# Nanobody mutations against an Hpt domain-containing protein

The target is an Hpt domain-containing protein from Hypnocyclicus thermotrophus.

Target sequence: MVIIMTNEELKKIFLENNNKILNNLDKNNDNYRQAIHKLCSIAMCFDDDIVIDLSIEIAENKENKKLVKEKLDNLNNYIQINYKNY

Starting nanobody, numbered sequentially rather than by an antibody scheme: QVQLVESGGGLVQAGGSLRLSCAASGAVSSLSLMTWFRQAPGKEREFVAAVILKVGIETYLPSVKGRFTISRDNAKNTVYLQMSSLKPEDTAVYYCGGFELSGGGSGIPKRYWGQGTQVTVSS

Folding the sequences together gives this model.
């Protein structure tokens, strides 16, 4: 089966997953770990160096919740500015 | 600087298997991520698989998950893509990639590419 995803669907899934990370920052549970893993997968599909850079830095530092929050806010802002017509 | 050299491509029947290799040399400790991308004629480059070297997280394109496995041999600075259950739609040039995060001293992210290796899957 081939999964075809529009750019609009990719952006929606990315932002939804980012909200899952934000909603689970104060928890160290499976939802948080799964959302971090999914962040990397979605970021690779964007194939955008800035998206990849921020996403991988978050994944490498998933236990530093302040850093994760900060970088995720930057990532969300970047997506809203550079992909706003999606 | 990092150099990446792919090998292991070739012609294979549908349902068959191949193992691609990517040997990294140079400043390999600067890499945070090693990847496989592919590009079929007339199509855009497509992500296939990646591994985050520091934490070992592996990610895959949904259409290849369960069929392809990324792995590495740290002693050889080599990353592999084990491909099984190959389909004609997997036909492409496969590129190894490396990614250096912006925090690695230069202040900008750097991406490295190999020359590519052809994979052809016949029906």
């Amino acid at each position: 089966m081939v999964i075809i995803m529009t750019n609009e669907e990719l952006k929606k899934i990315f932002l939804e997953n980012n909200n899952k990370i934000l909603n689970n920052l104060d928890k160290n549970n499976d939802n948080y770990r799964q959302a971090i893993h999914k962040l990397c997968s979605i970021a690779m599909c964007f194939d955008d160096d800035i998206v990849i850079d921020l996403s991988i830095e978050i994944a490498e530092n998933k236990e530093n919740k302040k850093l994760v929050k900060e970088k995720l806010d930057n990532l969300n802002n970047y997506i809203q500015i550079n992909y706003k017509n999606y | 600087q990092v150099q990446l050299v792919e090998s292991g491509g070739g012609l294979v029947q549908a349902g068959g298997s191949l193992r691609l290799s990517c040997a990294a040399s140079g400043a390999v400790s600067s890499l945070s991520l090693m990847t496989w991308f592919r590009q079929a004629p007339g199509k855009e480059r497509e992500f296939v698989a990646a591994v985050i070297l520091k934490v070992g997280i592996e990610t895959y394109l949904p259409s290849v998950k369960g069929r392809f496995t990324i792995s590495r041999d740290n002693a050889k600075n080599t990353v592999y893509l084990q491909m099984s259950s190959l389909k004609p739609e997997d036909t492409a040039v496969y590129y190894c990639g490396g990614f250096e995060l912006s925090g690695g001293g230069s202040g900008i992210p750097k991406r490295y590419w190999g020359q590519g290796t052809q994979v052809t899957v016949s029906s």

All structures here are computer models, and every effect on binding is predicted from them, not measured.

## CDR2 and CDR3 along the target's helices

Q: In trial 1, the binder takes V55->D and F99->L. V55 grazes target A59 and E60, while F99 rests against target D49, I52 and D53. What happens?

A: Computed binding drops sharply, and the model cannot place the binder reliably. Repulsion between the new aspartate and target E60 is one possible cause.

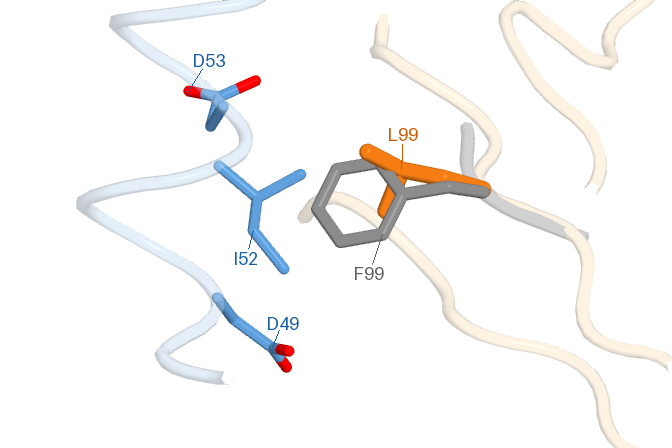
F99->L near target D49, I52 and D53, with the variant laid onto the earlier pose (old side chain gray, new orange, target residues blue). Throughout, dashed lines are the polar contacts of just the one model drawn; the text follows the consensus of the predictions, so the two can differ.

Q: Trial 2 tries V55->T at the same marginal contact, with S102->Y in CDR3, where serine hydrogen-bonds to target D53. How does it fare?

A: It comes out far behind in the prediction, again without a dependable pose. Tyrosine may be too bulky for the serine's place, though its effect is not isolated.

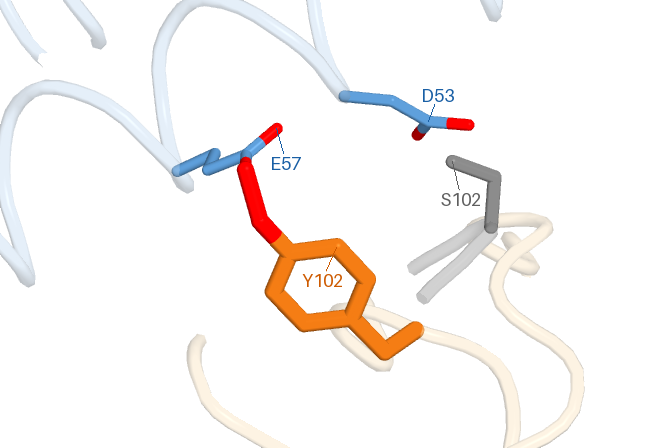
S102->Y with target D53 and E57.

Q: Trial 3 combines E58->I and L101->R. The backbone of E58 hydrogen-bonds to target H37, and L101 lies against target D53, I56 and E57. What follows?

A: The modelled interaction gets stronger, making this the current lead. I58 keeps the backbone bond, while R101 forms salt bridges to target D53 and E57 and still touches I56. Adding a positive charge and removing a negative one plausibly both suit this acidic surface.

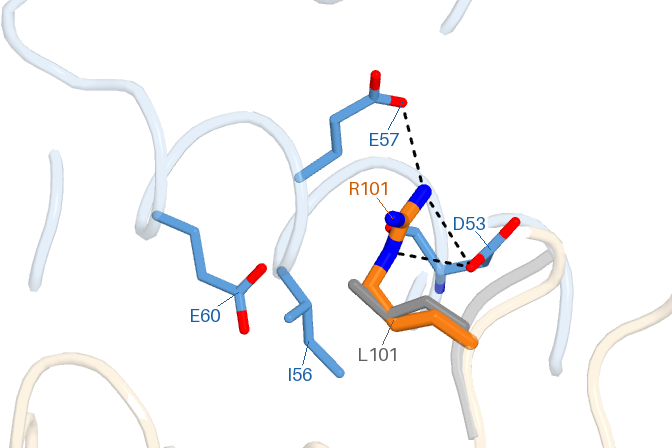
L101->R with target D53, I56, E57 and E60.

Q: Trial 4 pairs K54->R, where lysine touches target E60, with F99->L, where phenylalanine now also reaches target I56. Does binding change?

A: Both mutations together are predicted to be tolerated, and the current lead stays. R54 keeps the E60 contact, and L99 retains target D49, I52 and D53 but loses I56. Binder T59 gains a hydrogen bond to target S41 while R101 loses its bridge to D53, so gains and losses may cancel.

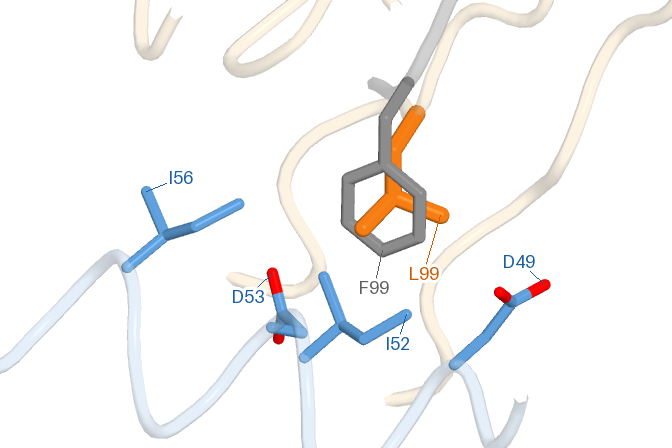
F99->L with target D49, I52, D53 and I56.

Q: Trial 5 joins F99->L, at that same patch, to T59->M in CDR2, where threonine touches target C40 and S41. What is the result?

A: Computed binding goes up, and both mutations enter the current lead. M59 keeps the threonine's partners and extends to target M44, while L99 again gives up I56. Since F99->L brought no gain alongside K54->R, the added hydrophobic reach of methionine is the likelier explanation.

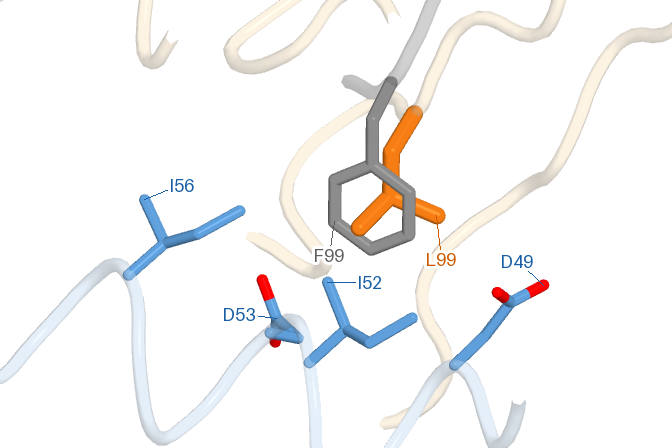
F99->L beside target D49, I52, D53 and I56.

## CDR1 and the contacts around target I56 and D49

Q: Trial 6 makes S32->N and P109->G. S32 in CDR1 only brushes target I56 and E60, whereas P109 in CDR3 sits against target D49, I50 and D53. What is the effect?

A: The pair is predicted to be severely damaging. N32 remains marginal, G109 makes no lasting contact, and binder L99 loses target D49. Proline probably supplies both a contact surface and loop rigidity that glycine lacks.

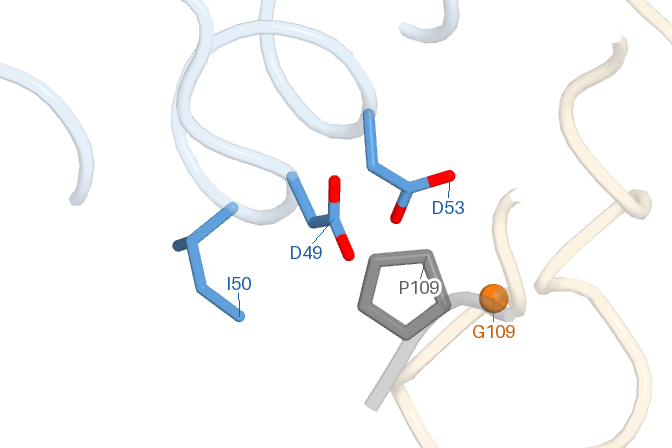
P109->G with target D49, I50 and D53.

Q: Trial 7 changes that same proline by P109->E and adds I52->H. Binder I52, in CDR2, contacts target C40 and I56. How does the model respond?

A: The modelled interaction gets much weaker, and no trustworthy pose emerges. Glutamate would face target aspartates, and histidine brings polarity to a hydrophobic contact. Either could be responsible.

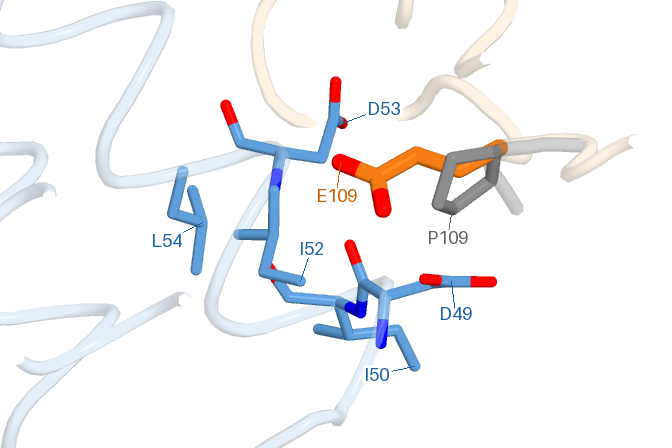
P109->E near target D49, I50, I52, D53 and L54, with the variant laid onto the earlier pose.

Q: Trial 8 introduces S32->I, at the edge of target I56 and E60, and M59->Y, where methionine spans target C40, S41 and M44. Where does it land?

A: It lands far behind in the prediction. I32 gains contact with target I56, but Y59 trades M44 for H37, and binder I57 loses H37. A rigid ring may fit this spot less well than flexible methionine.

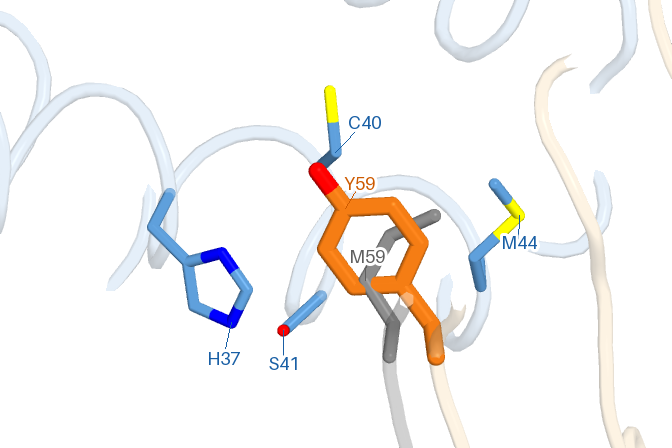
M59->Y with target H37, C40, S41 and M44.

Q: Trial 9 tests L33->M and S102->N. L33 touches target M44 and I56, and S102 hydrogen-bonds to target D53. What comes of it?

A: Computed binding is essentially unchanged, so the current lead stays. M33 adds target I52, and N102 bonds to D53 through its backbone. Framework F37 and R45 lose target D47, which may offset the added contact.

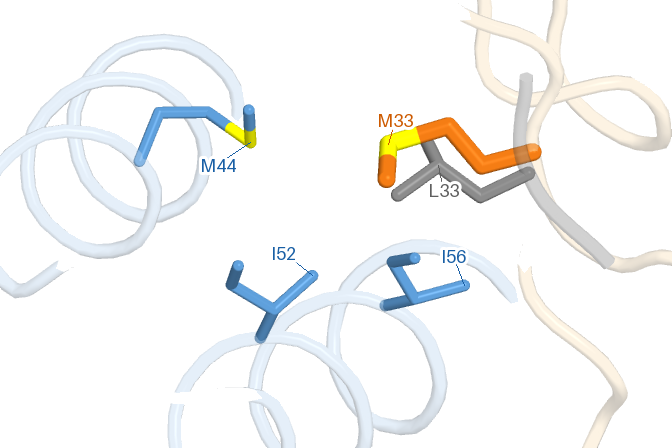
L33->M with target M44, I52 and I56.

## The acidic stretch from target D49 to E60

Q: Trial 10 applies V55->F, where valine now rests against target E60, and S102->G, where serine bonds to target D53. What does the prediction say?

A: The modelled interaction gets weaker. F55 finds no partner beyond E60, G102 holds D53 through its backbone, and binder I57 loses target H37. The larger ring may disturb CDR2, or glycine may loosen CDR3.

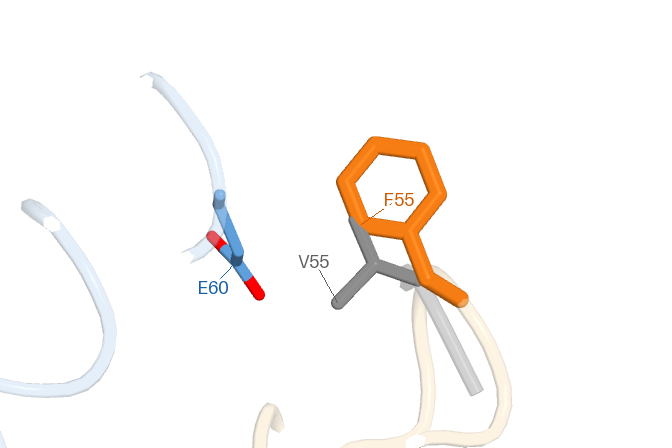
V55->F with target E60.

Q: Trial 11 couples V55->N, beside target E60, with R111->H in CDR3, where arginine forms a salt bridge to target D49. What happens to binding?

A: Computed binding goes down. N55 hydrogen-bonds to the backbone of target A59, and H111 hydrogen-bonds to D49, but the salt bridge is gone. Mostly neutral histidine is probably a poor substitute for arginine here.

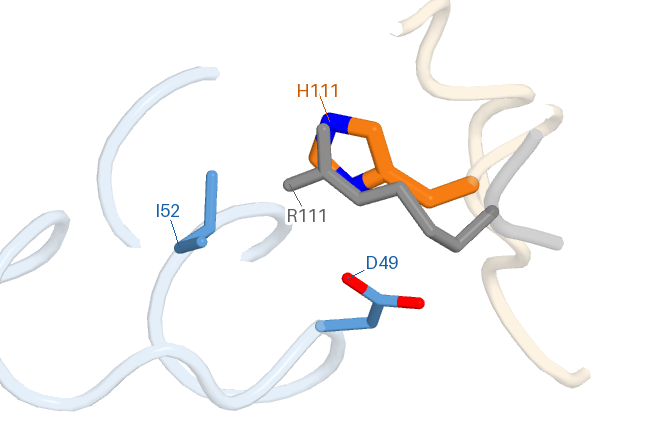
R111->H with target D49 and I52.

Q: Trial 12 makes L99->R and R101->Y. L99 touches target D49, I52 and D53, while R101 bridges to target D53 and touches E57. How does the exchange fare?

A: It is predicted to be heavily damaging. R99 bridges to target D53 and touches I56 but leaves D49 and I52, while Y101 contacts E60 instead of its former partners. The placement of the charge seems to matter, as may hydrophobic cover for target I52.

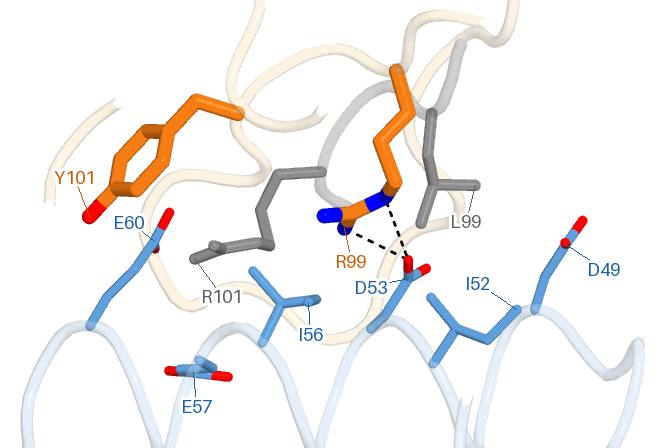
L99->R and R101->Y with target D49, I52, D53, I56, E57 and E60.

## Around target C40 and M44, and back to CDR3

Q: Trial 13 uses S32->M, near target I56 and E60, and M59->F, over target C40, S41 and M44. What is the outcome?

A: The variant comes out behind in the prediction. M32 reaches target D53, which binder L99 loses. Like tyrosine, F59 swaps target M44 for H37 while binder I57 loses H37, supporting the inference that rings fit poorly here.

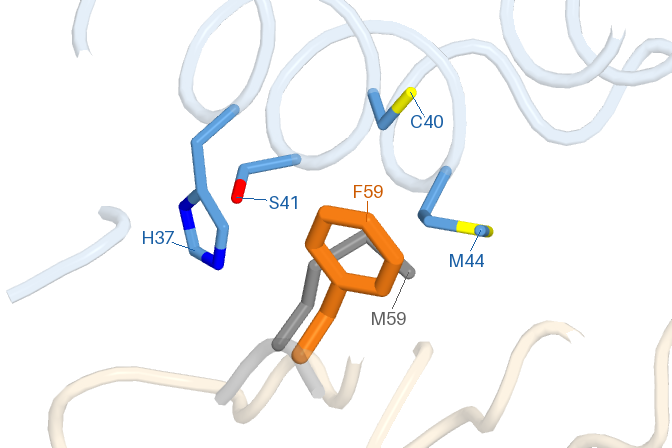
M59->F with target H37, C40, S41 and M44.

Q: Trial 14 combines V55->T, against target E60, with P109->E, against target D49, I50 and D53. What does this pairing do?

A: The modelled interaction gets weaker, and the binder shifts position. T55 keeps E60, but E109 has no stable partner and binder M59 loses target M44. Repulsion from the target's aspartates could explain the movement.

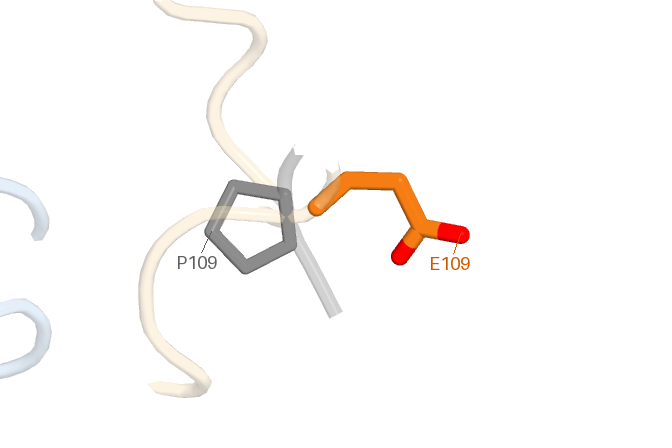
P109->E with the old binder laid onto the new pose, where no target residue is close enough to be drawn.

Q: Trial 15 brings in S32->A, where serine skims target I56 and E60, and I57->L in CDR2, where isoleucine touches target H37. How does it compare?

A: The pair is predicted to be advantageous and becomes the current lead. A32 stays peripheral, while L57 keeps target H37 and adds C40. Binder R101 regains target I56, and S102 recovers its backbone bond to D53. Leucine's different branching may fit better, though alanine could also contribute.

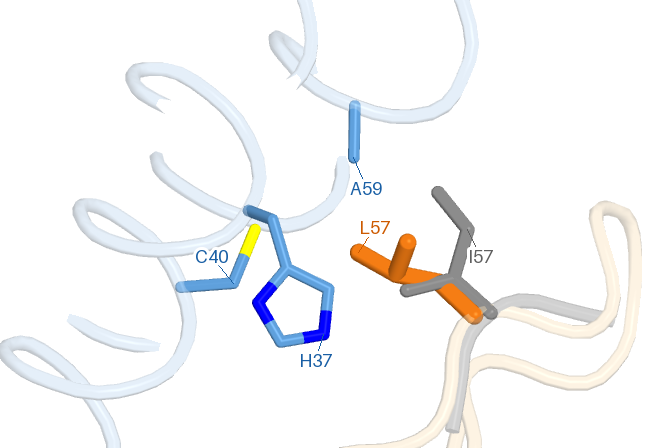
I57->L with target H37, C40 and A59.

Q: Trial 16 makes I52->V and R111->G. Binder I52 lies against target C40 and I56, and R111 bridges to target D49. What results?

A: Computed binding falls steeply, leaving the pose uncertain. Shortening a hydrophobic contact while removing a salt bridge probably weakens both parts of the interface.

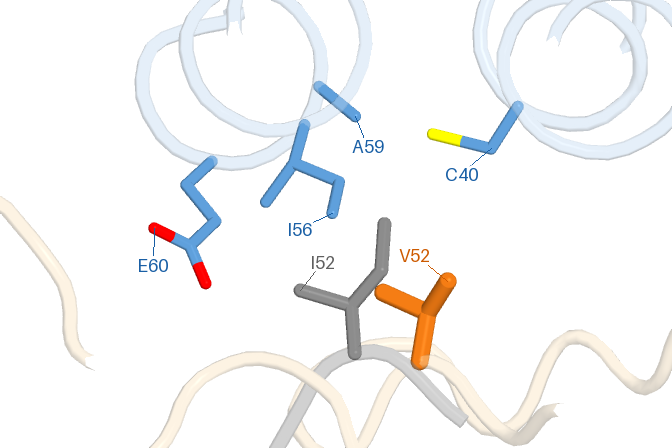
I52->V with target C40, I56, A59 and E60.

Q: Trial 17 tries S102->P and R111->K, replacing the serine bonded to target D53 and the arginine paired with target D49. What is predicted?

A: The modelled interaction gets far weaker, and the pose moves. K111 bridges to target D47 and D49, but P102 makes no persistent contact, and R101 no longer nestles against target D53 and I56. Proline has neither a backbone NH nor a hydroxyl to donate a hydrogen bond, making it the likelier cause.

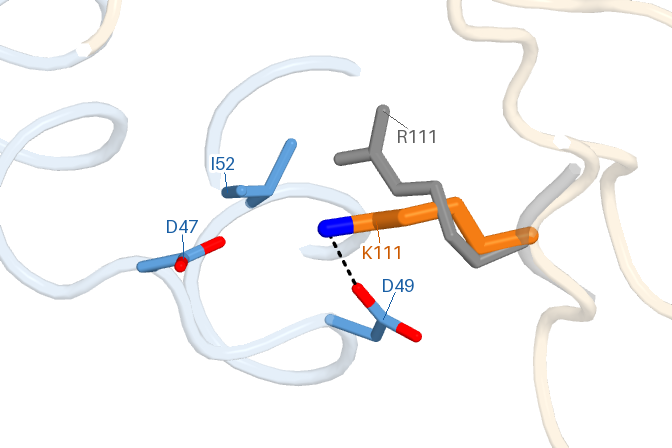
R111->K with target D47, D49 and I52.

## The whole interface

The best design comes from trial 15 and carries S32->A, I57->L, E58->I, T59->M, F99->L and L101->R. It comes out far ahead of the start in the prediction, with a confidently modelled interface.

Final sequence: QVQLVESGGGLVQAGGSLRLSCAASGAVSSLALMTWFRQAPGKEREFVAAVILKVGLIMYLPSVKGRFTISRDNAKNTVYLQMSSLKPEDTAVYYCGGLERSGGGSGIPKRYWGQGTQVTVSS

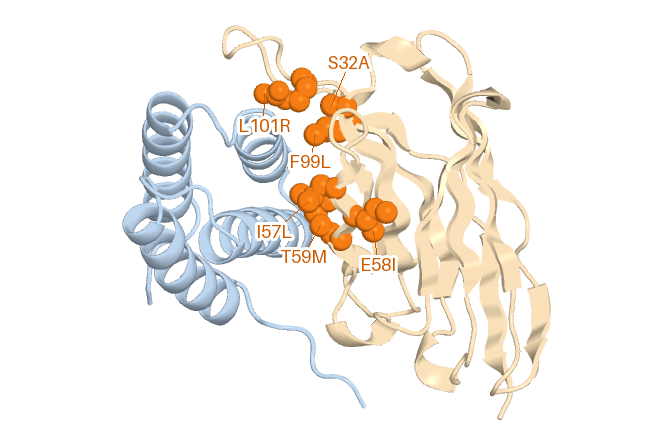
The final complex, with the target pale blue, the binder pale orange and side chains that differ from the start as orange spheres.

Because the mutations came in pairs, preferences at single positions remain inferences. The predictions favor nonaromatic hydrophobic side chains at binder L33, I52, L57 and M59, covering target H37, C40, M44 and I56. Framework F47 adds contact with target M44, and the backbone of binder I58 bonds to H37.

On the acidic side, they favor binder R101 facing target D53, E57 and E60, R111 facing D49, and framework R45 facing D47. Around target D49 and D53, they favor leucine or phenylalanine at binder position 99, a small hydrogen-bonding residue at 102 and proline at 109. At the margins, they favor a small residue at 32 and valine at 55.

The predictions argue against new acidic side chains near the target's carboxylates, aromatic rings at binder position 59, tyrosine or proline at 102, and replacing binder I52, P109 or either of the arginines at 101 and 111.